A phenylalanine on a β-strand lay at the heart of the site where an 82-residue minibinder met its target, a DUF4286 domain-containing protein from Capnocytophaga.

Target sequence: MYIYNLTAVIDESVFEAWQQWLAHSYLPAVNASALVDNVQIMRVLDSTERHYAIHHEISSAANLSAFLEEKIPQLLEEAAATFGEKALFFGTRLMISDKGAI

Starting binder: SFDRVISRIVFEIATYFASRMTHEEAIEFAKRLYSFLRSEGRGMSPREVFRLGLEFAAREFGEDVEELYRIFSKGGLAHILN

Co-folded model of the target and the binder:
Amino acid sequence: MYIYNLTAVIDESVFEAWQQWLAHSYLPAVNASALVDNVQIMRVLDSTERHYAIHHEISSAANLSAFLEEKIPQLLEEAAATFGEKALFFGTRLMISDKGAI
Amino acid sequence: SFDRVISRIVFEIATYFASRMTHEEAIEFAKRLYSFLRSEGRGMSPREVFRLGLEFAAREFGEDVEELYRIFSKGGLAHILN
């Protein structure tokens, strides 16, 4: 069980447009890929910025690799074209561990 | 486009170093790197801009730029660096 966490830091001046892009372009494309089982969008508390953690639940290493190689570059290209430096991203690959097995 | 090249480079480098920083430090690093490349990378090829970004990161983290270049040349940006 894998989580891909995409961190997004969004300038206030583009935040409403970014929300529309997330809802109408990013999430539909992620869902249509069938590589991701669930997406959670969370705002990071105690940040003075528009700071989001986007968790992608992915069931296999093959789907994780396909998502990172095929979808993320395409979607980040869209974001770069629209928002430039006003939407910054970086990612972290995570594996869900059993509570007693750490 | 130049902004698209910078955005991809910032994403890849910040992703690589994110585990060595607090979340807030990673955000600041990404912002500083973007600003640096936009200022100093004007007129450069994508490969030259990427090397410039690795030099920035090497100074920030006390790494060897040639080692970073070798690491990233094997990754998803290998075709851009060649």
């Amino acid at each position: 069980m894998y989580i891909y966490n995409l961190t997004a830091v969004i300038d206030e001046s583009v935040f409403e447009a970014w929300q529309q892009w997330l809802a109408h372009s990013y999430l539909p494309a992620v869902n249509a890929s069938a590589l991701v089982d669930n997406v959670q969008i969370m705002r990071v508390l105690d940040s003075t910025e528009r700071h989001y953690a986007i968790h992608h639940e992915i069931s296999s290493a093959a789907n994780l690799s396909a998502f990172l190689e095929e979808k993320i570059p395409q979607l980040l290209e869209e974001a770069a074209a629209t928002f430039g430096e006003k939407a910054l991203f970086f990612g972290t690959r995570l594996m869900i561990s059993d509570k007693g097995a750490i | 486009s130049f902004d698209r090249v910078i955005s991809r480079i910032v994403f890849e480098i910040a992703t690589y170093f994110a585990s060595r920083m607090t979340h807030e430090e990673a955000i600041e690093f990404a912002k500083r790197l973007y600003s640096f490349l936009r200022s100093e990378g004007r007129g450069m090829s994508p490969r030259e801009v990427f090397r410039l970004g690795l030099e920035f990161a090497a100074r920030e983290f006390g790494e060897d730029v040639e080692e970073l270049y070798r690491i990233f040349s094997k990754g998803g940006l290998a075709h851009i660096l060649n």

Every structure and binding effect described here was computed, and none was measured.

That phenylalanine, target F90, was surrounded by F11 and A18 from the binder's first helix and H23, A26 and I27 from its second. Binder T15 hydrogen-bonded to the backbone of target G91, and binder Y34 rested on target G84, E85 and L88. Binder R4, K31 and R38 formed salt bridges with target E77, E49 and E85, respectively. Each candidate was made from, and compared with, the best design so far, called the parent.

The S7D candidate was predicted to associate with the target far less readily than the parent. In the first helix, serine had only grazed target A80 and G84, and with aspartate the binder could not be placed reliably. A carboxylate may be costly so near a nonpolar side chain and backbone carbonyls, but no dependable contacts were available to confirm this.

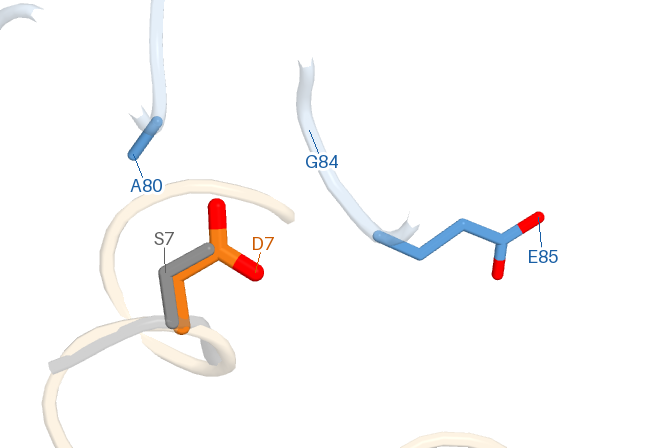
S7D near target A80, G84 and E85, with the old side chain in gray, the new one in orange and target residues in blue. Here and below, any dashes link polar atoms that lie close in one sampled model; a bond that most other predictions lack is treated as absent in the text.

What A30M did to predicted binding was strengthen it greatly. Alanine, in the second helix, had scarcely reached target L88, whereas methionine lay against L88, F89 and F90. Its long, flexible, nonpolar side chain probably filled vacant space over the strand. Binder F11 lost its contact with target I72, and binder K31 its contact with target L88, but A30M became the parent.

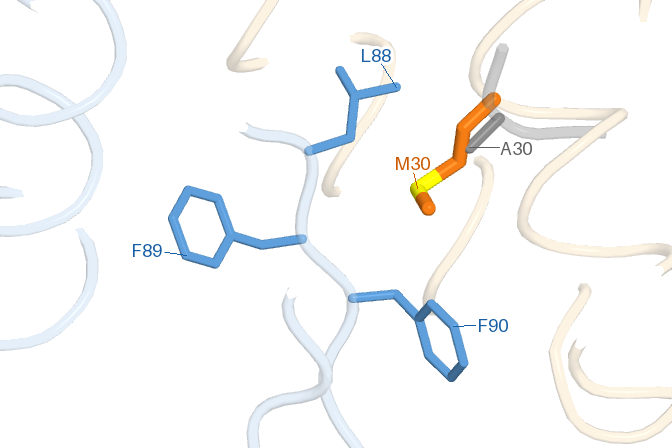
A30M beside target L88, F89 and F90.

Predicted affinity for the S39E candidate stayed about the same. Neither serine nor glutamate made lasting contact with the target from this second-helix position, so the new charge apparently had little to act on. The parent was kept.

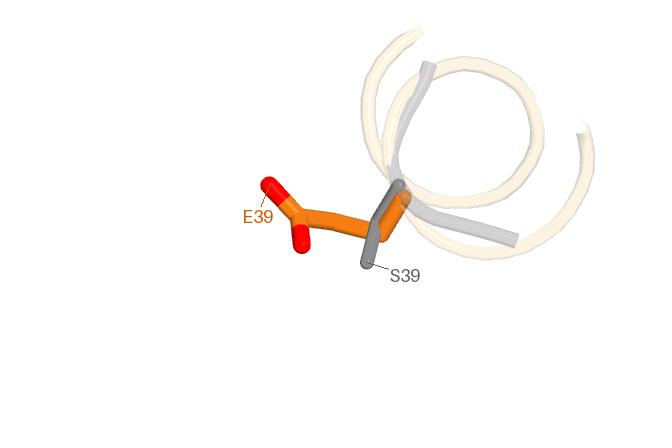
S39E, with no target residue close enough to be drawn.

The modelled interaction made by the A26G candidate lost strength against the parent. Alanine's methyl group had rested on target F90, which glycine hardly touched. Losing that small nonpolar contact is a plausible cause, and glycine may also have loosened the second helix.

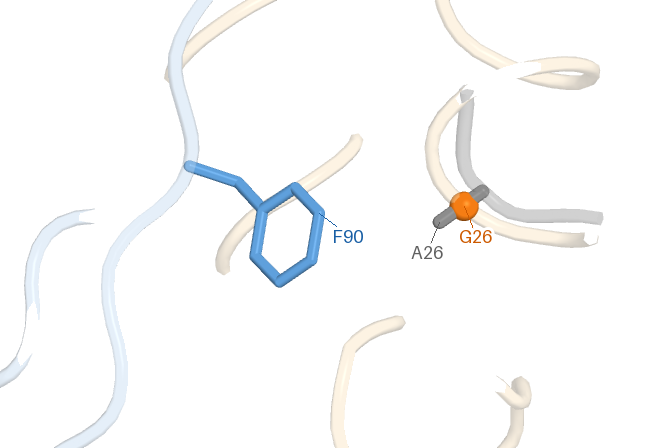
A26G beside target F90.

With A26L, the binder was expected to associate less readily than the parent. Leucine met target F90 as alanine had, so the contacts alone did not explain the drop. Together with the glycine result, it suggested a space that suited a methyl group and little more. Alanine stayed.

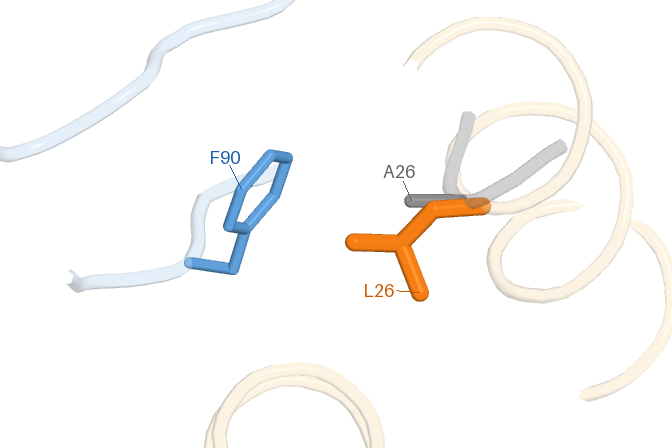
A26L beside target F90.

The effect of K31Y on computed binding was to weaken it sharply. Tyrosine gained nonpolar contact with target V9 and L88 but gave up lysine's salt bridge to target E49. One turn along the second helix, binder Y34 also lost its contact with target G84 and its hydrogen bond to the E85 backbone. The new packing apparently could not repay these losses.

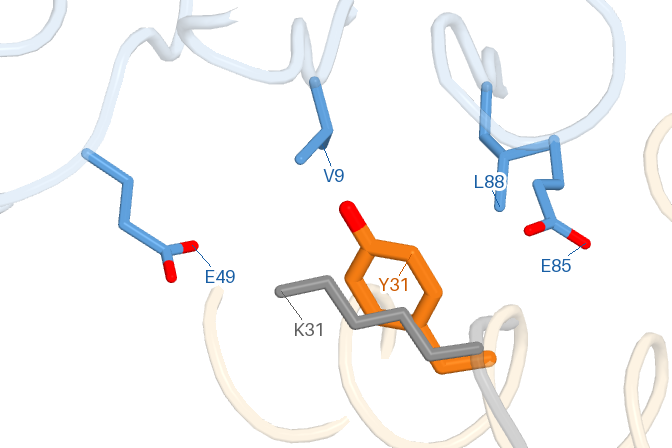
K31Y among target V9, E49, E85 and L88.

Predicted affinity for the I27N candidate went down steeply. Isoleucine had covered V9 and H51 on the target's strands. Asparagine still touched V9 and exchanged the packing on H51 for a hydrogen bond. A polar group must shed water to make such a bond, which probably made it a poor substitute for a branched hydrocarbon here.

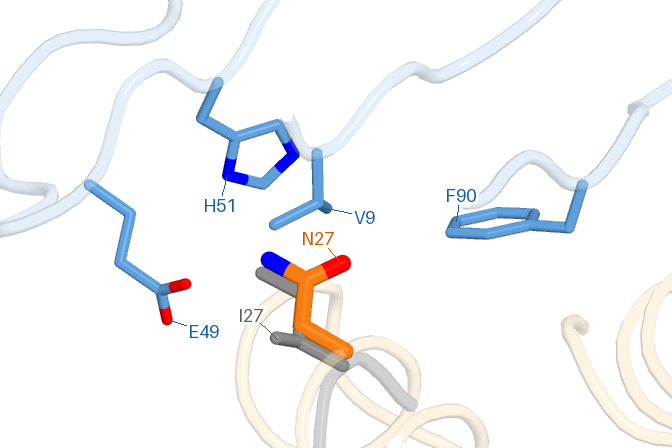
I27N among target V9, E49, H51 and F90.

The computed interaction of the F11I+Y34F+R38D candidate lost much of the parent's strength. At binder position 11, isoleucine kept target F89 but no longer reached L76 or F90. Phenylalanine at 34, lacking tyrosine's hydroxyl, lost the hydrogen bond to the target E85 backbone, and contact with L88 went too. Aspartate at 38 ended the salt bridge to E85. Each mutation removed something, so none could be blamed alone.

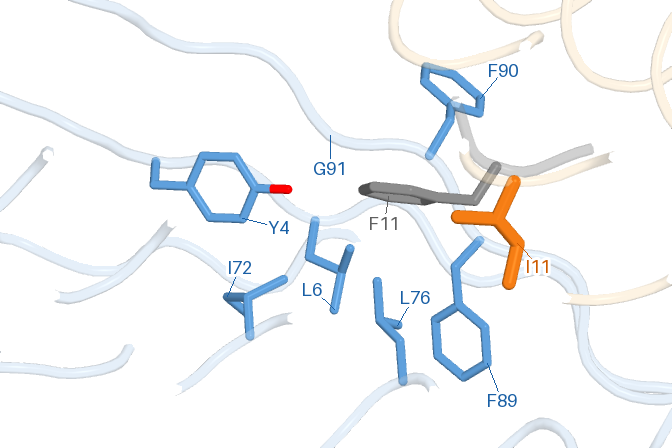
F11I among target Y4, L6, I72, L76, F89, F90 and G91.

The T15F+M30F+K31Y candidate was predicted to associate much less readily than the parent, and no trustworthy arrangement of the complex emerged. Aromatic rings replaced the threonine bonded to target G91, the methionine over target L88 to F90, and the lysine paired with target E49. Crowding was possible, but K31Y had already fared badly alone, leaving the roles of the other mutations uncertain.

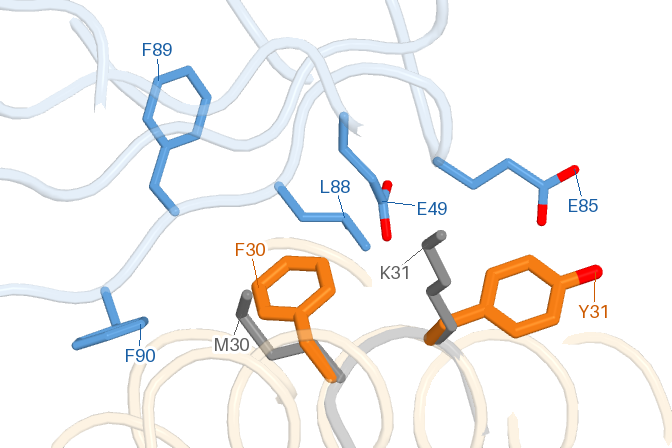
M30F and K31Y laid onto the parent's pose, near target E49, E85, L88, F89 and F90.

What A14E did to modelled binding was weaken it severely. Alanine, in the first helix, had only brushed target F90. Glutamate pressed against that ring, and binder M30 gained contact with target V9. More contact need not help: the likely cost was fitting a larger, charged side chain into a tight, nonpolar spot.

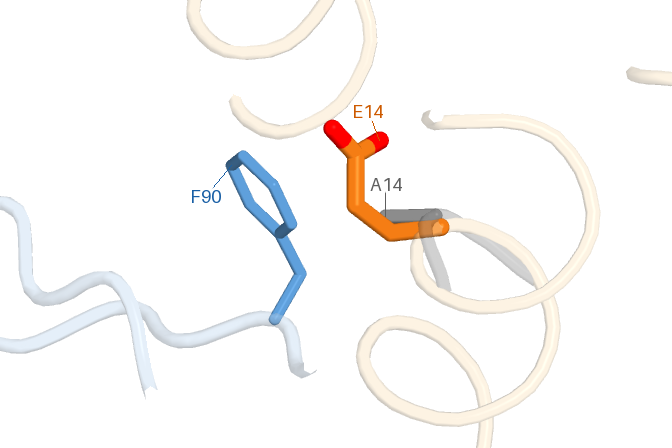
A14E beside target F90.

Predicted affinity for the K31N candidate fell a long way. The short, neutral asparagine just skimmed target L88 and could not preserve the salt bridge to target E49. Since tyrosine and asparagine differ so much yet shared that loss, the charge pair was the simplest explanation for lysine's advantage.

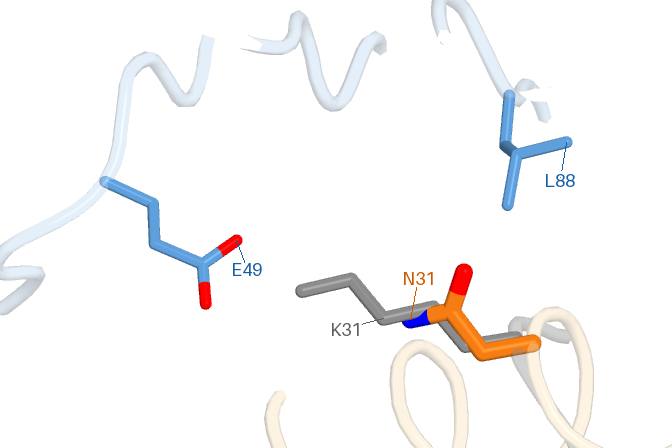
K31N near target E49 and L88.

The predicted interaction of the S7T+A14V+Y34E candidate was far weaker than the parent's, and its position on the target was uncertain. Branched side chains replaced small ones facing target A80 and F90, while glutamate replaced the ring that had lain on target G84, E85 and L88. Crowding, lost packing or repulsion from E85 could each have contributed.

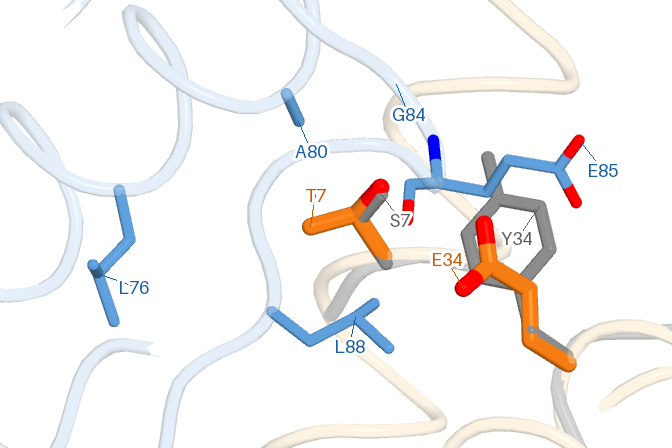
Y34E and S7T laid onto the parent's pose, near target L76, A80, G84, E85 and L88.

With Y34H, the binder was expected to associate far less readily than the parent. Histidine still leaned on target E85 but lost the hydrogen bond to its backbone, along with the contacts to G84 and L88. The smaller ring seemed unable to span the target's loop and strand as tyrosine had.

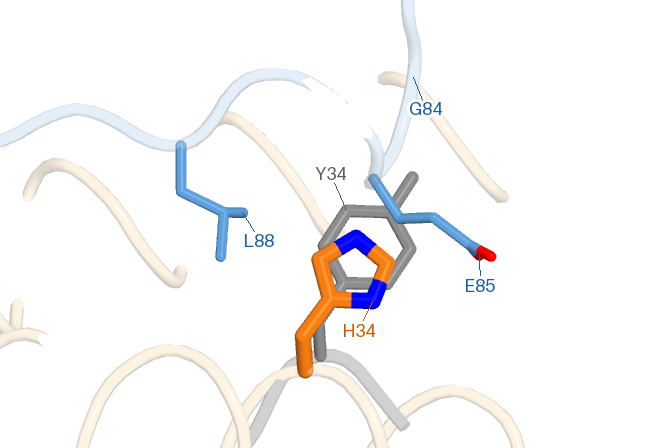
Y34H beside target G84, E85 and L88.

The effect of A14I on predicted binding was to weaken it greatly. Isoleucine made fuller contact with target F90 than alanine had, while binder Y34 slipped off target G84. Because a nonpolar replacement suffered as the charged glutamate had, size looked like the common problem at position 14.

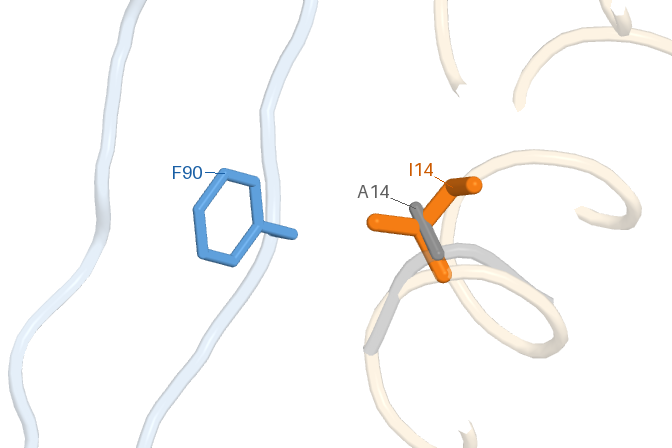
A14I beside target F90.

Predicted affinity for the D3T+T15S+R38K candidate went up. Threonine at binder position 3 lightly touched target A80 and G84, where aspartate had made no lasting contact. Serine at 15 gave up packing against target G91 but kept the backbone hydrogen bond, and lysine at 38 kept the salt bridge to target E85. Binder F11 regained target I72, while binder R4 lost target A81. Removing a negative charge near an acidic surface may have helped, although no mutation was tested alone. All three passed into the new parent.

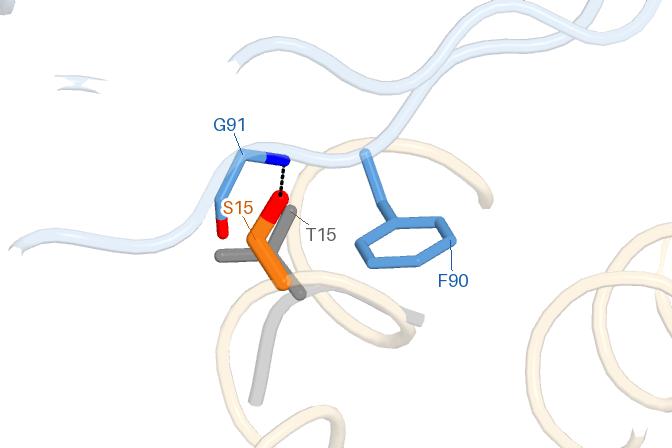
T15S beside target F90 and G91.

The modelled interaction made by the F11N+H23W+K31H candidate lost a great deal of strength, and no reliable complex was obtained. The mutations removed the phenylalanine lying on target I72, L76, F89 and F90, enlarged a residue next to F90, and replaced the lysine paired with target E49. Earlier candidates cast suspicion on positions 11 and 31, but the effects could not be separated.

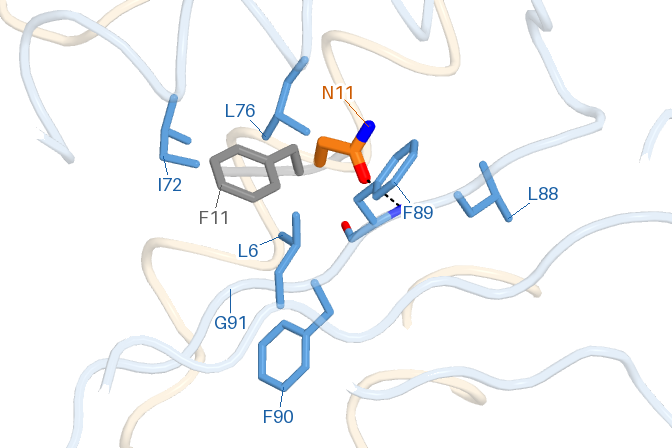
F11N among target L6, I72, L76, L88, F89, F90 and G91.

The A18M+H23L+E24Y candidate was predicted to associate less readily than the parent. Binder positions 18 and 23 touched target F90 both before and after, and position 24 had no steady partner either way. The contacts did not account for the decline, and the parent was kept.

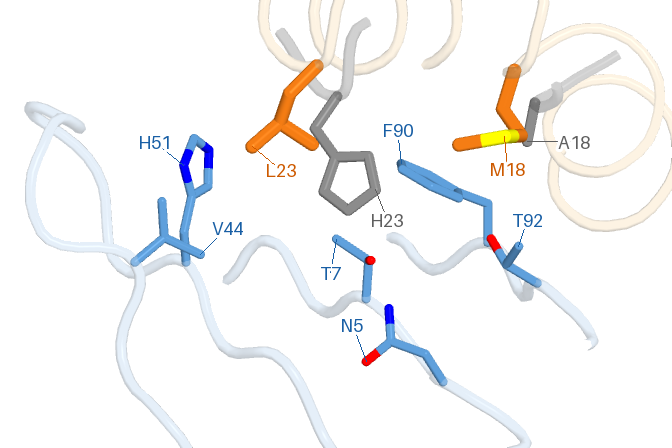
H23L and A18M near target N5, T7, V44, H51, F90 and T92.

What H23D did to computed binding was strengthen it. In the parent, this second-helix histidine had rested on target F90, whereas aspartate lay against target H51 and hydrogen-bonded to it. A carboxylate is a good acceptor for a histidine's ring NH, and that pairing was probably worth more than the contact it replaced. The mutation was retained.

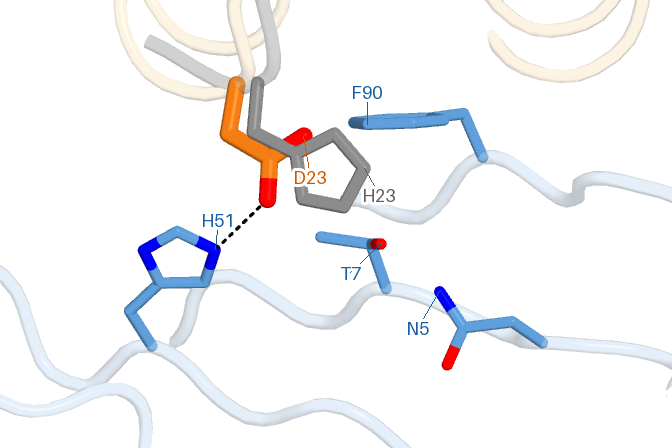
H23D near target N5, T7, H51 and F90.

The best design overall therefore carried D3T+T15S+H23D+A30M+R38K. It was predicted to bind far better than the starting binder, with a confidently modelled interface.

Final binder: SFTRVISRIVFEIASYFASRMTDEEAIEFMKRLYSFLKSEGRGMSPREVFRLGLEFAAREFGEDVEELYRIFSKGGLAHILN

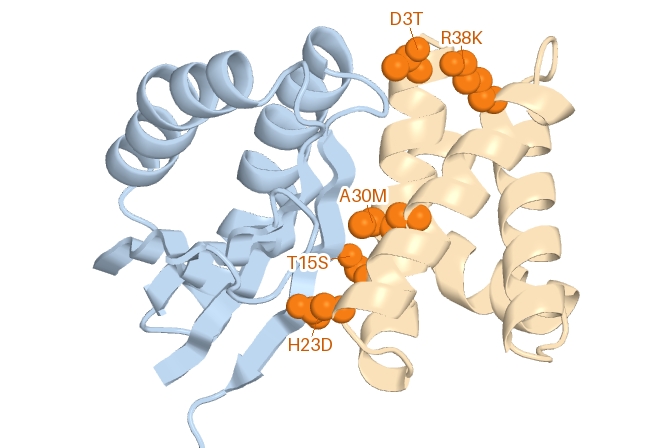
The whole final complex, with the target in pale blue, the binder in pale orange and side chains that differ from the start as orange spheres.

Against this target, the predictions favored a binder that covered the L88 to F90 strand with nonpolar side chains of well-matched size. Methionine at binder position 30 gave the clearest gain, and isoleucine at 27 suited target V9 and H51. Phenylalanine at 11 bridged the strand and the target's helix, though it was only ever replaced alongside other mutations. Close to target F90, alanine was preferred at binder positions 14 and 26.

Around that core, the predictions favored specific polar partners: lysine at binder position 31 for target E49, tyrosine at 34 for the loop at target G84 and E85, and aspartate at 23 for target H51. The best design also kept a small hydroxyl side chain at 15 for the target G91 backbone, and positive charges at 4 and 38 for target E77 and E85. The changes they disfavored in the binder were extra bulk at 14 or 26, glycine at 26, aspartate at 7, a polar amide at 27, a smaller ring at 34, and loss of the positive charge at 31.